Biochemist: The target is an archaeal UPF0147 family protein, and the binder is a nanobody, numbered sequentially along its chain.

Target: MTMQDQRIQSIIESMQEIANDSTVPRNVKEKLQLIVKVLQNEAEDILLRKDKALSELDEIAEDTNLQAYTRTQIWNMVSVLEMI

Starting nanobody: EVQLLESGGGEVQPGGSLRLSCAASGFTFSKSVLSWYRQAPGKQREWVSTITAGGNKHYAESVKGRFTISRDNAKNTLYLQMSSLRAEDTAVYYCAAYVPNSSKPVISLEDFTLYWGQGTLVTVKP

Modelled complex:
Amino acid sequence: MTMQDQRIQSIIESMQEIANDSTVPRNVKEKLQLIVKVLQNEAEDILLRKDKALSELDEIAEDTNLQAYTRTQIWNMVSVLEMI
Amino acid sequence: EVQLLESGGGEVQPGGSLRLSCAASGFTFSKSVLSWYRQAPGKQREWVSTITAGGNKHYAESVKGRFTISRDNAKNTLYLQMSSLRAEDTAVYYCAAYVPNSSKPVISLEDFTLYWGQGTLVTVKP
């Protein structure tokens, strides 16, 4: 498993943990599950998976109804993903 | 001990400009996601802007084109350059940092702690 594969898998595991958190809004959980599937699509180039995932995360982060804690978690996902 | 200390607030006329600073200590600044929030009297705290550890910048729609977030990792300082200020920008502005609880590059998101500064008041006069 390459360094990039390990980093993507770690991000996926973190997204799945947040998606199971009862304090996270349902629409955010559903979007995170879709992003996980995008990142797991090994038929696509890693840079394309990254770009698609970032686009979806930006949509979540712009939701004005997010609690500060949840919004910060989304921005941390963006920050980690940007560095892949 | 994590500290976030905002400064640069004050009174300004509509259309004016201010630069807010947030001096940070007690954590690895360069690895943290940093945000500005604001709270107007009688309203809930709202997100304004975020800069990621990689330096990518994001803004609430209400401030796009008027506010610029930046960071200086050498000085451990977060900035918010505000221009074309309006009465609705009157609020206490808060610096926020989402700080990893571990030095590992990628960890569970539950291993991050959110810290807040005490705020700096911006008043845009009528």

Where is the site?

Structural biologist: On a mostly helical surface formed by the target's N-terminal and C-terminal regions. All structures and binding effects here are computed estimates, untested by experiment.

Biochemist: What does I107->R do in CDR3?

Structural biologist: I107 grazes target S10. The change is predicted to impair binding. No reliable pose emerges, so contacts cannot explain why.

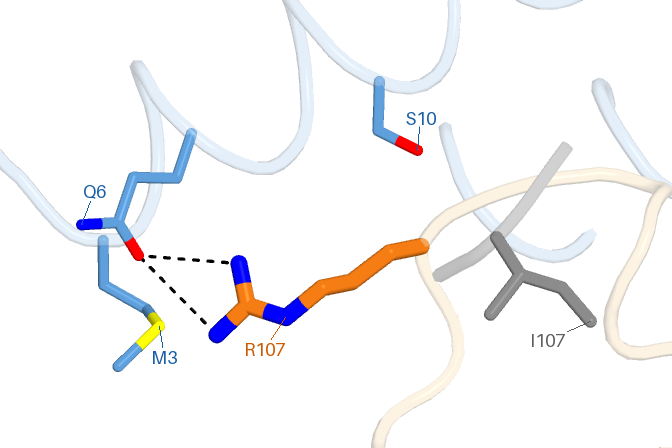
I107->R near target M3, Q6 and S10, with the old side chain gray, the new orange and target residues blue. Here and below, any dashes link polar atoms that lie close in one sampled model; the text goes by what most predictions agree on, which may be fewer bonds.

Biochemist: And N56->S/P100->L?

Structural biologist: N56 in CDR2 brushes target E82, while P100 in CDR3 has no steady partner. This is a large predicted gain and becomes the incumbent, the base for further changes. S56 grazes target D58, L100 and F112 meet target M83, and L109 reaches target V80. Burying that hydrophobic patch may help, though neither change is isolated.

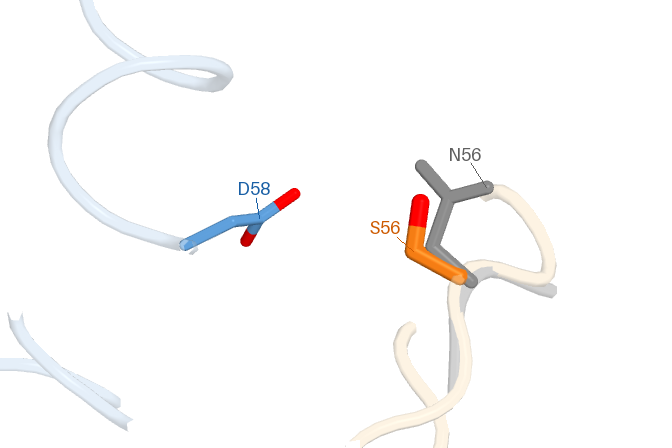
N56->S near target D58, with the old binder overlaid on the new pose.

Biochemist: What about A53->Y/H58->T/L114->D?

Structural biologist: The A53 backbone hydrogen-bonds to target E82, H58 bonds to target D58 and E62 and lies against W75, and L114 skims target T72. The variant is far less likely to bind, by the model. It has no dependable pose; losing the histidine's bonds may contribute.

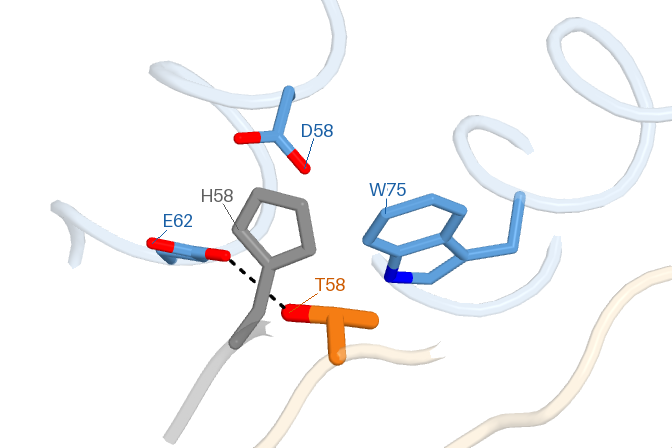
H58->T near target D58, E62 and W75.

Biochemist: T50->L/T52->F/I107->E?

Structural biologist: T50 rests on target W75, T52 touches target V78 and hydrogen-bonds to E82, and I107 now covers target V80 and M83. Affinity is expected to fall sharply. With no credible pose, crowding and a charge on hydrophobic surface are only suspects.

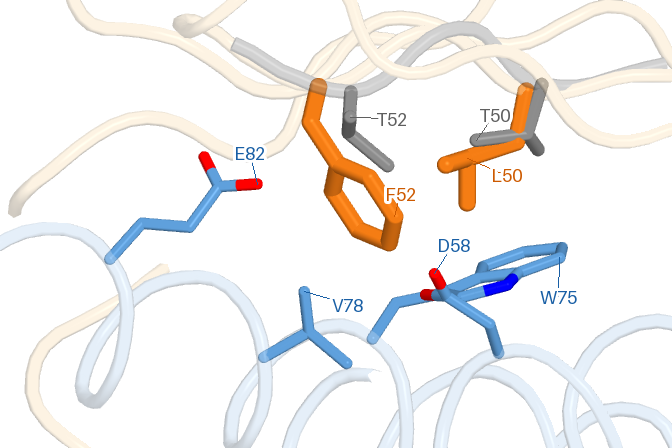
T52->F/T50->L near target D58, W75, V78 and E82.

Biochemist: How does T52->H fare alone?

Structural biologist: Replacing that threonine beside target V78 and E82 is predicted to impair binding severely. No convincing pose remains, suggesting that a ring fits poorly there.

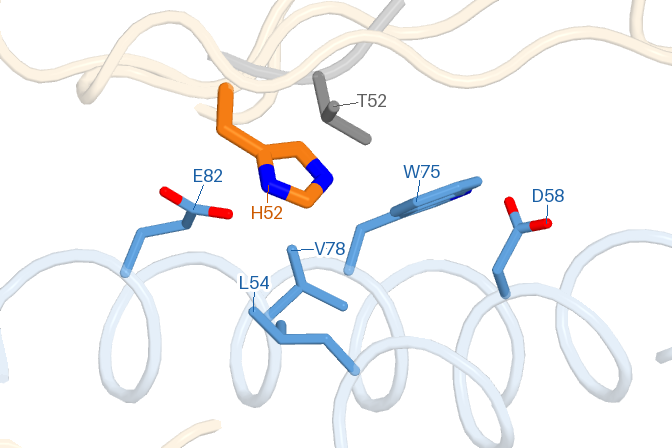
T52->H near target L54, D58, W75, V78 and E82.

Biochemist: And G54->N/H58->G?

Structural biologist: The G54 backbone bonds to target E82, and H58 engages target D58, E62 and W75. It is a predicted loss. N54 leans on target E82, but G58 hardly reaches its partners and binder A53 loses its backbone bond. A thinner polar network may be responsible.

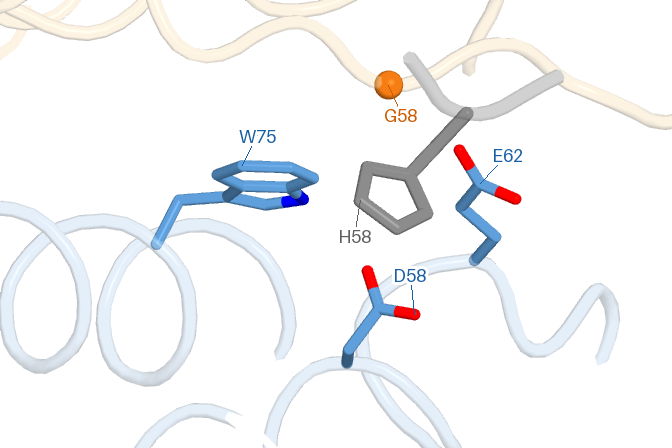
H58->G near target D58, E62 and W75.

Biochemist: What about I107->V?

Structural biologist: I107 sits against target V80 and M83. Shortening it is expected to reduce affinity. The pose shifts: V107 meets target S10 and bonds through its backbone to S14, while binder A53 and G54 release target E82. Valine may be too short to hold the earlier arrangement.

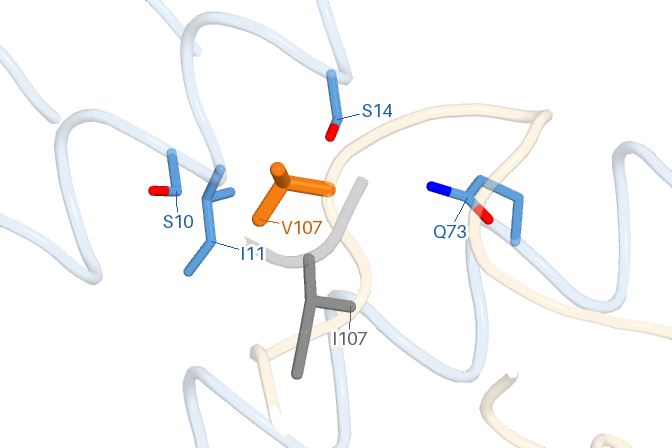
I107->V near target S10, I11, S14 and Q73, with the old binder overlaid on the new pose.

Biochemist: T50->M/P105->W/V106->Q?

Structural biologist: These positions touch target W75, M3 and Q6 respectively, and the P105 backbone bonds to target R7. The predicted loss is large. No pose is trustworthy; added bulk or lost proline rigidity could matter.

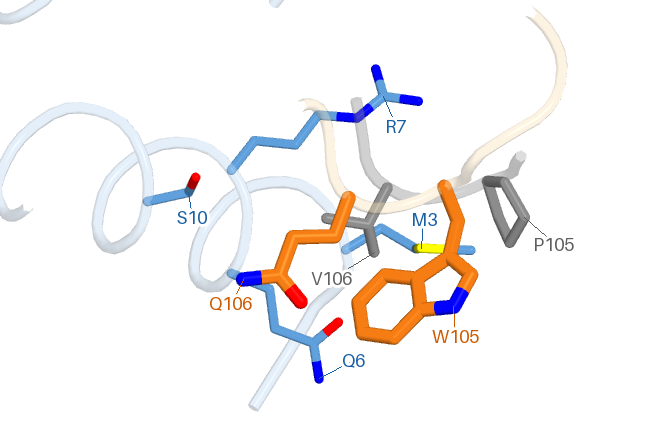
P105->W/V106->Q near target M3, Q6, R7 and S10.

Biochemist: What does adding a hydroxyl with F112->Y do?

Structural biologist: F112 lies across target S79, V80 and M83. Tyrosine is predicted to impair binding. It contacts target N76 instead, and binder L100 loses target M83. The hydroxyl probably suits this largely nonpolar patch poorly.

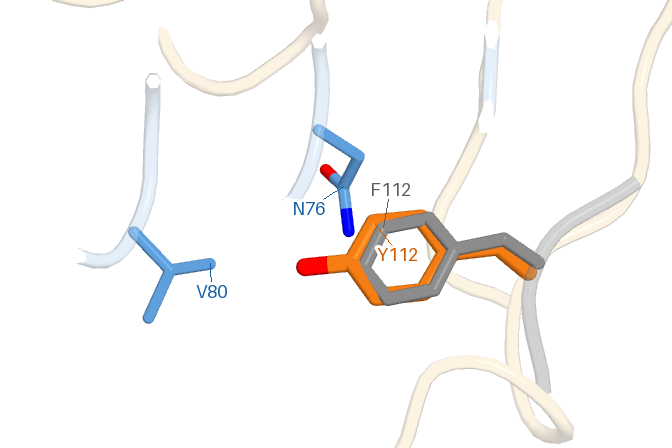
F112->Y near target N76 and V80, with the old binder overlaid on the new pose.

Biochemist: And T52->R/A53->Y?

Structural biologist: Both old residues bond to target E82, and T52 touches target V78. By the model, binding is much less likely. Yet R52 forms salt bridges with target D58 and E82, and Y53 bonds to the latter's backbone. Binder V33 loses target W75, but the contacts hardly explain so large a drop.

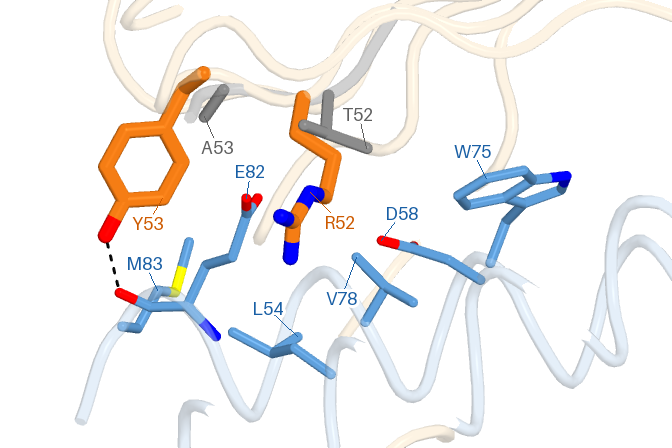
T52->R/A53->Y near target L54, D58, W75, V78, E82 and M83.

Biochemist: T50->A?

Structural biologist: T50 rests on target W75. Predicted binding is essentially unchanged, so the incumbent stays. Alanine keeps that contact and binder W47 joins it, suggesting the threonine hydroxyl is dispensable.

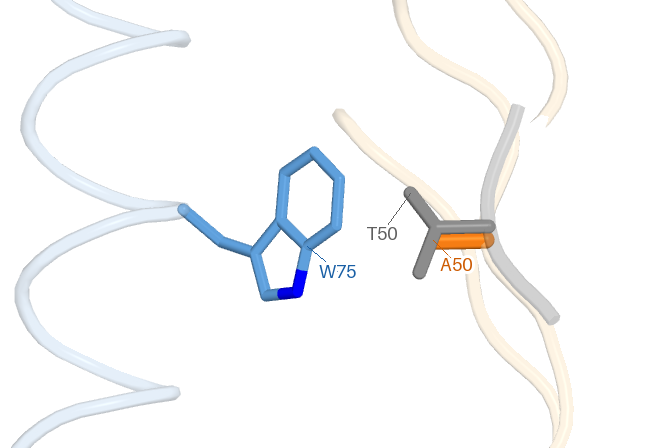
T50->A near target W75.

Biochemist: How about Y98->F/L114->Q?

Structural biologist: Y98 contacts target T72 and W75, and L114 skims target T72. The pair is expected to reduce affinity greatly. Q114 gains a hydrogen bond to target T72, but F98 loses target W75 and H58 its bond to target D58. The tyrosine may help seat the binder, though either change could be responsible.

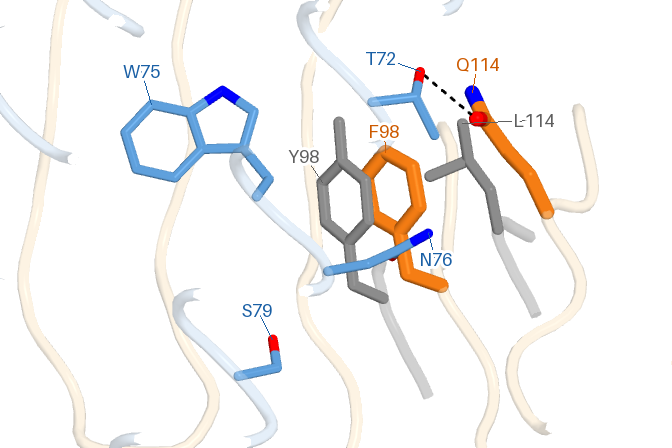
Y98->F/L114->Q near target T72, W75, N76 and S79.

Biochemist: T50->L/T52->D/I107->W?

Structural biologist: T50 meets target W75, T52 target V78 and E82, and I107 target V80 and M83. This is a large predicted loss, without a reliable pose. Aspartate may repel target E82, and the larger side chains may crowd the interface.

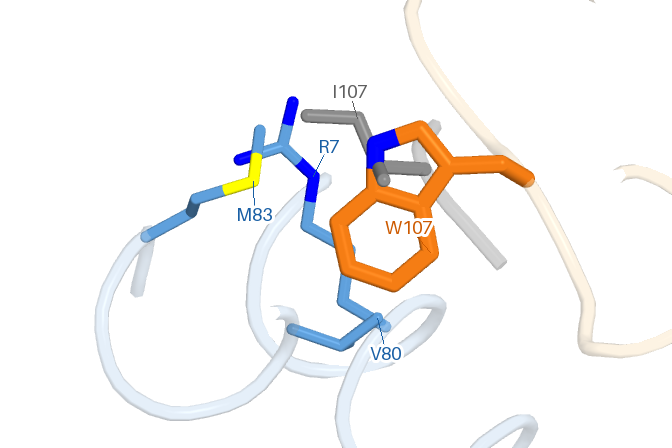
I107->W near target R7, V80 and M83.

Biochemist: And V106->W?

Structural biologist: V106 touches target Q6. The variant is less likely to bind, by the model. Tryptophan adds target S10, but the pose moves and binder A53 and G54 lose their bonds to target E82, which may outweigh the extra packing.

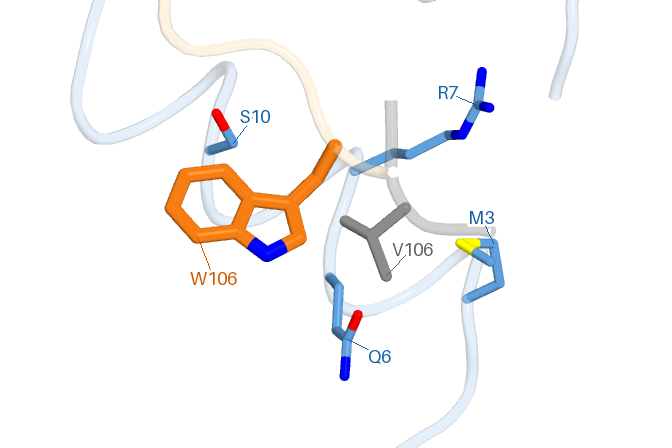
V106->W near target M3, Q6, R7 and S10.

Biochemist: What about V33->L in CDR1?

Structural biologist: V33 contacts target W75 and S79. Leucine is expected to enhance affinity greatly, making this the incumbent. In a shifted pose, L33 and W47 both meet target W75, K31 reaches target M83, and the A53 backbone bonds to target S79. The longer side chain probably fits better against the indole.

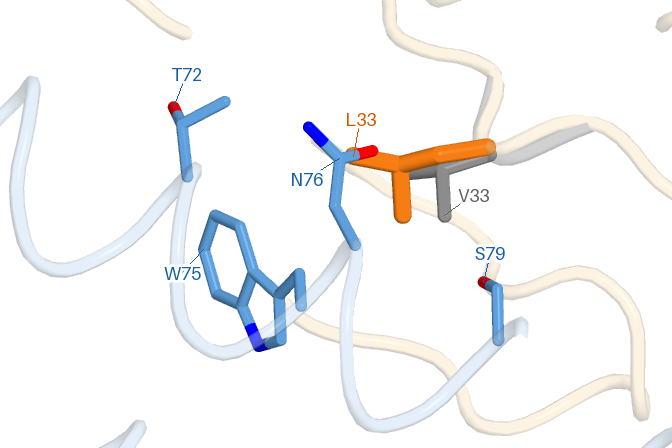
V33->L near target T72, W75, N76 and S79, with the old binder overlaid on the new pose.

Biochemist: S56->N/L109->P?

Structural biologist: S56 now bonds to target D58, and L109 spans target S14, E17, I18, Q73 and M77. The pair is predicted to impair binding. N56 bonds to target E82 instead, while P109 gives up target I18 and M77. That lost hydrophobic contact may be the cost.

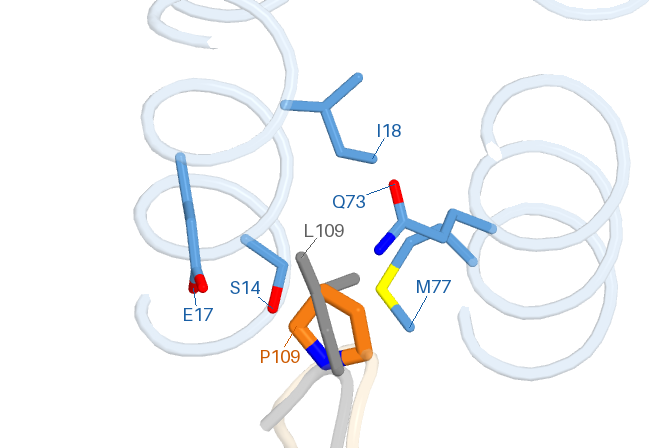
L109->P near target S14, E17, I18, Q73 and M77.

Biochemist: And S56->N/V106->E/L109->P?

Structural biologist: S56 and L109 start with those same contacts, and V106 brushes target Q6 and S10. This is predicted to improve binding and becomes the incumbent. The pose shifts, nestling P109 against target S10, S14, N76, M77 and V80, with a backbone bond to N76. Binder N56 just reaches target E82. Only V106->E distinguishes this from the previous variant, so it tips the balance here, perhaps by repositioning the loop; its faint contact with target Q6 explains little.

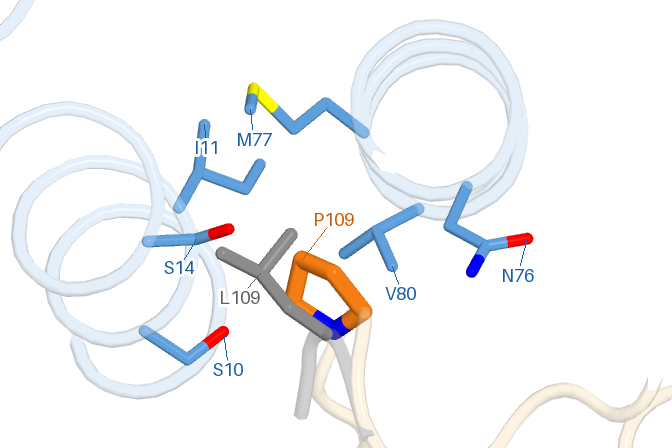
L109->P near target S10, I11, S14, N76, M77 and V80, with the old binder overlaid on the new pose.

Biochemist: What about I107->L/P109->N/F112->N?

Structural biologist: I107 touches target M83 and bonds through its backbone to S10, P109 sits as described, and F112 covers target N76, S79, V80 and M83. The predicted loss is large. The binder shifts, with L107 against target S10, I11, M77 and V80, N109 bonding to target S14, E17 and Q73, and the N112 backbone to target Y69. These bonds apparently cannot replace the proline and aromatic packing.

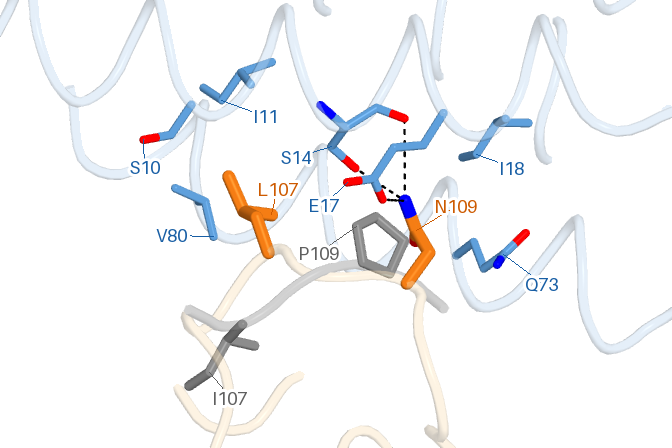
P109->N/I107->L near target S10, I11, S14, E17, I18, Q73 and V80, with the old binder overlaid on the new pose.

Biochemist: And Y98->N/P109->N?

Structural biologist: Y98 contacts target T72 and W75, and P109 spans the target surface from S10 to V80. Binding is far less likely, by the model. Both asparagines hydrogen-bond to target N76, and N109 touches target Q73, probably a poor exchange for the packing of two rings.

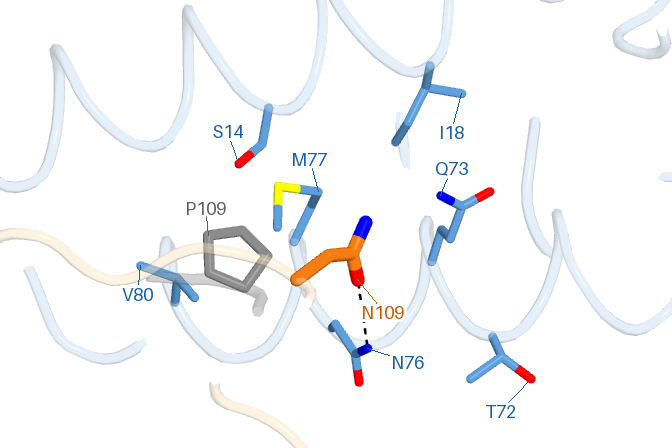
P109->N near target S14, I18, T72, Q73, N76, M77 and V80.

Biochemist: Which design comes out best overall?

Structural biologist: The one carrying V33->L/P100->L/V106->E/L109->P, with position 56 back to asparagine. By the model, it is far more likely to bind than the start.

Final nanobody: EVQLLESGGGEVQPGGSLRLSCAASGFTFSKSLLSWYRQAPGKQREWVSTITAGGNKHYAESVKGRFTISRDNAKNTLYLQMSSLRAEDTAVYYCAAYVLNSSKPEISPEDFTLYWGQGTLVTVKP

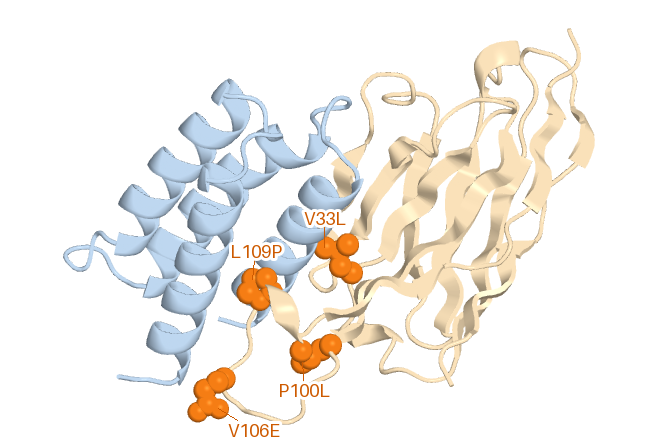
The final complex, target pale blue and binder pale orange, with side chains that differ from the start as orange spheres.

Biochemist: So what does this target want from a binder?

Structural biologist: The predictions favor surrounding target W75 with hydrophobic and aromatic side chains: binder L33, W47 and Y98, with threonine or alanine at 50. Binder H58 and K64 supply polar partners for target E62, while compact T52, A53 and G54 hydrogen-bond to target E82. In CDR3, they favor nonpolar I107 and F112 near target V80 and M83, and proline at 109 when accompanied by E106. L100 arrives in a favorable pair, but its own contribution is uncertain.

They disfavor bulk at binder position 52, tryptophan at 106, arginine or valine at 107, and tyrosine at 112. Variants that trade ring packing for extra hydrogen bonds also fare poorly, and even new salt bridges do not guarantee a predicted gain.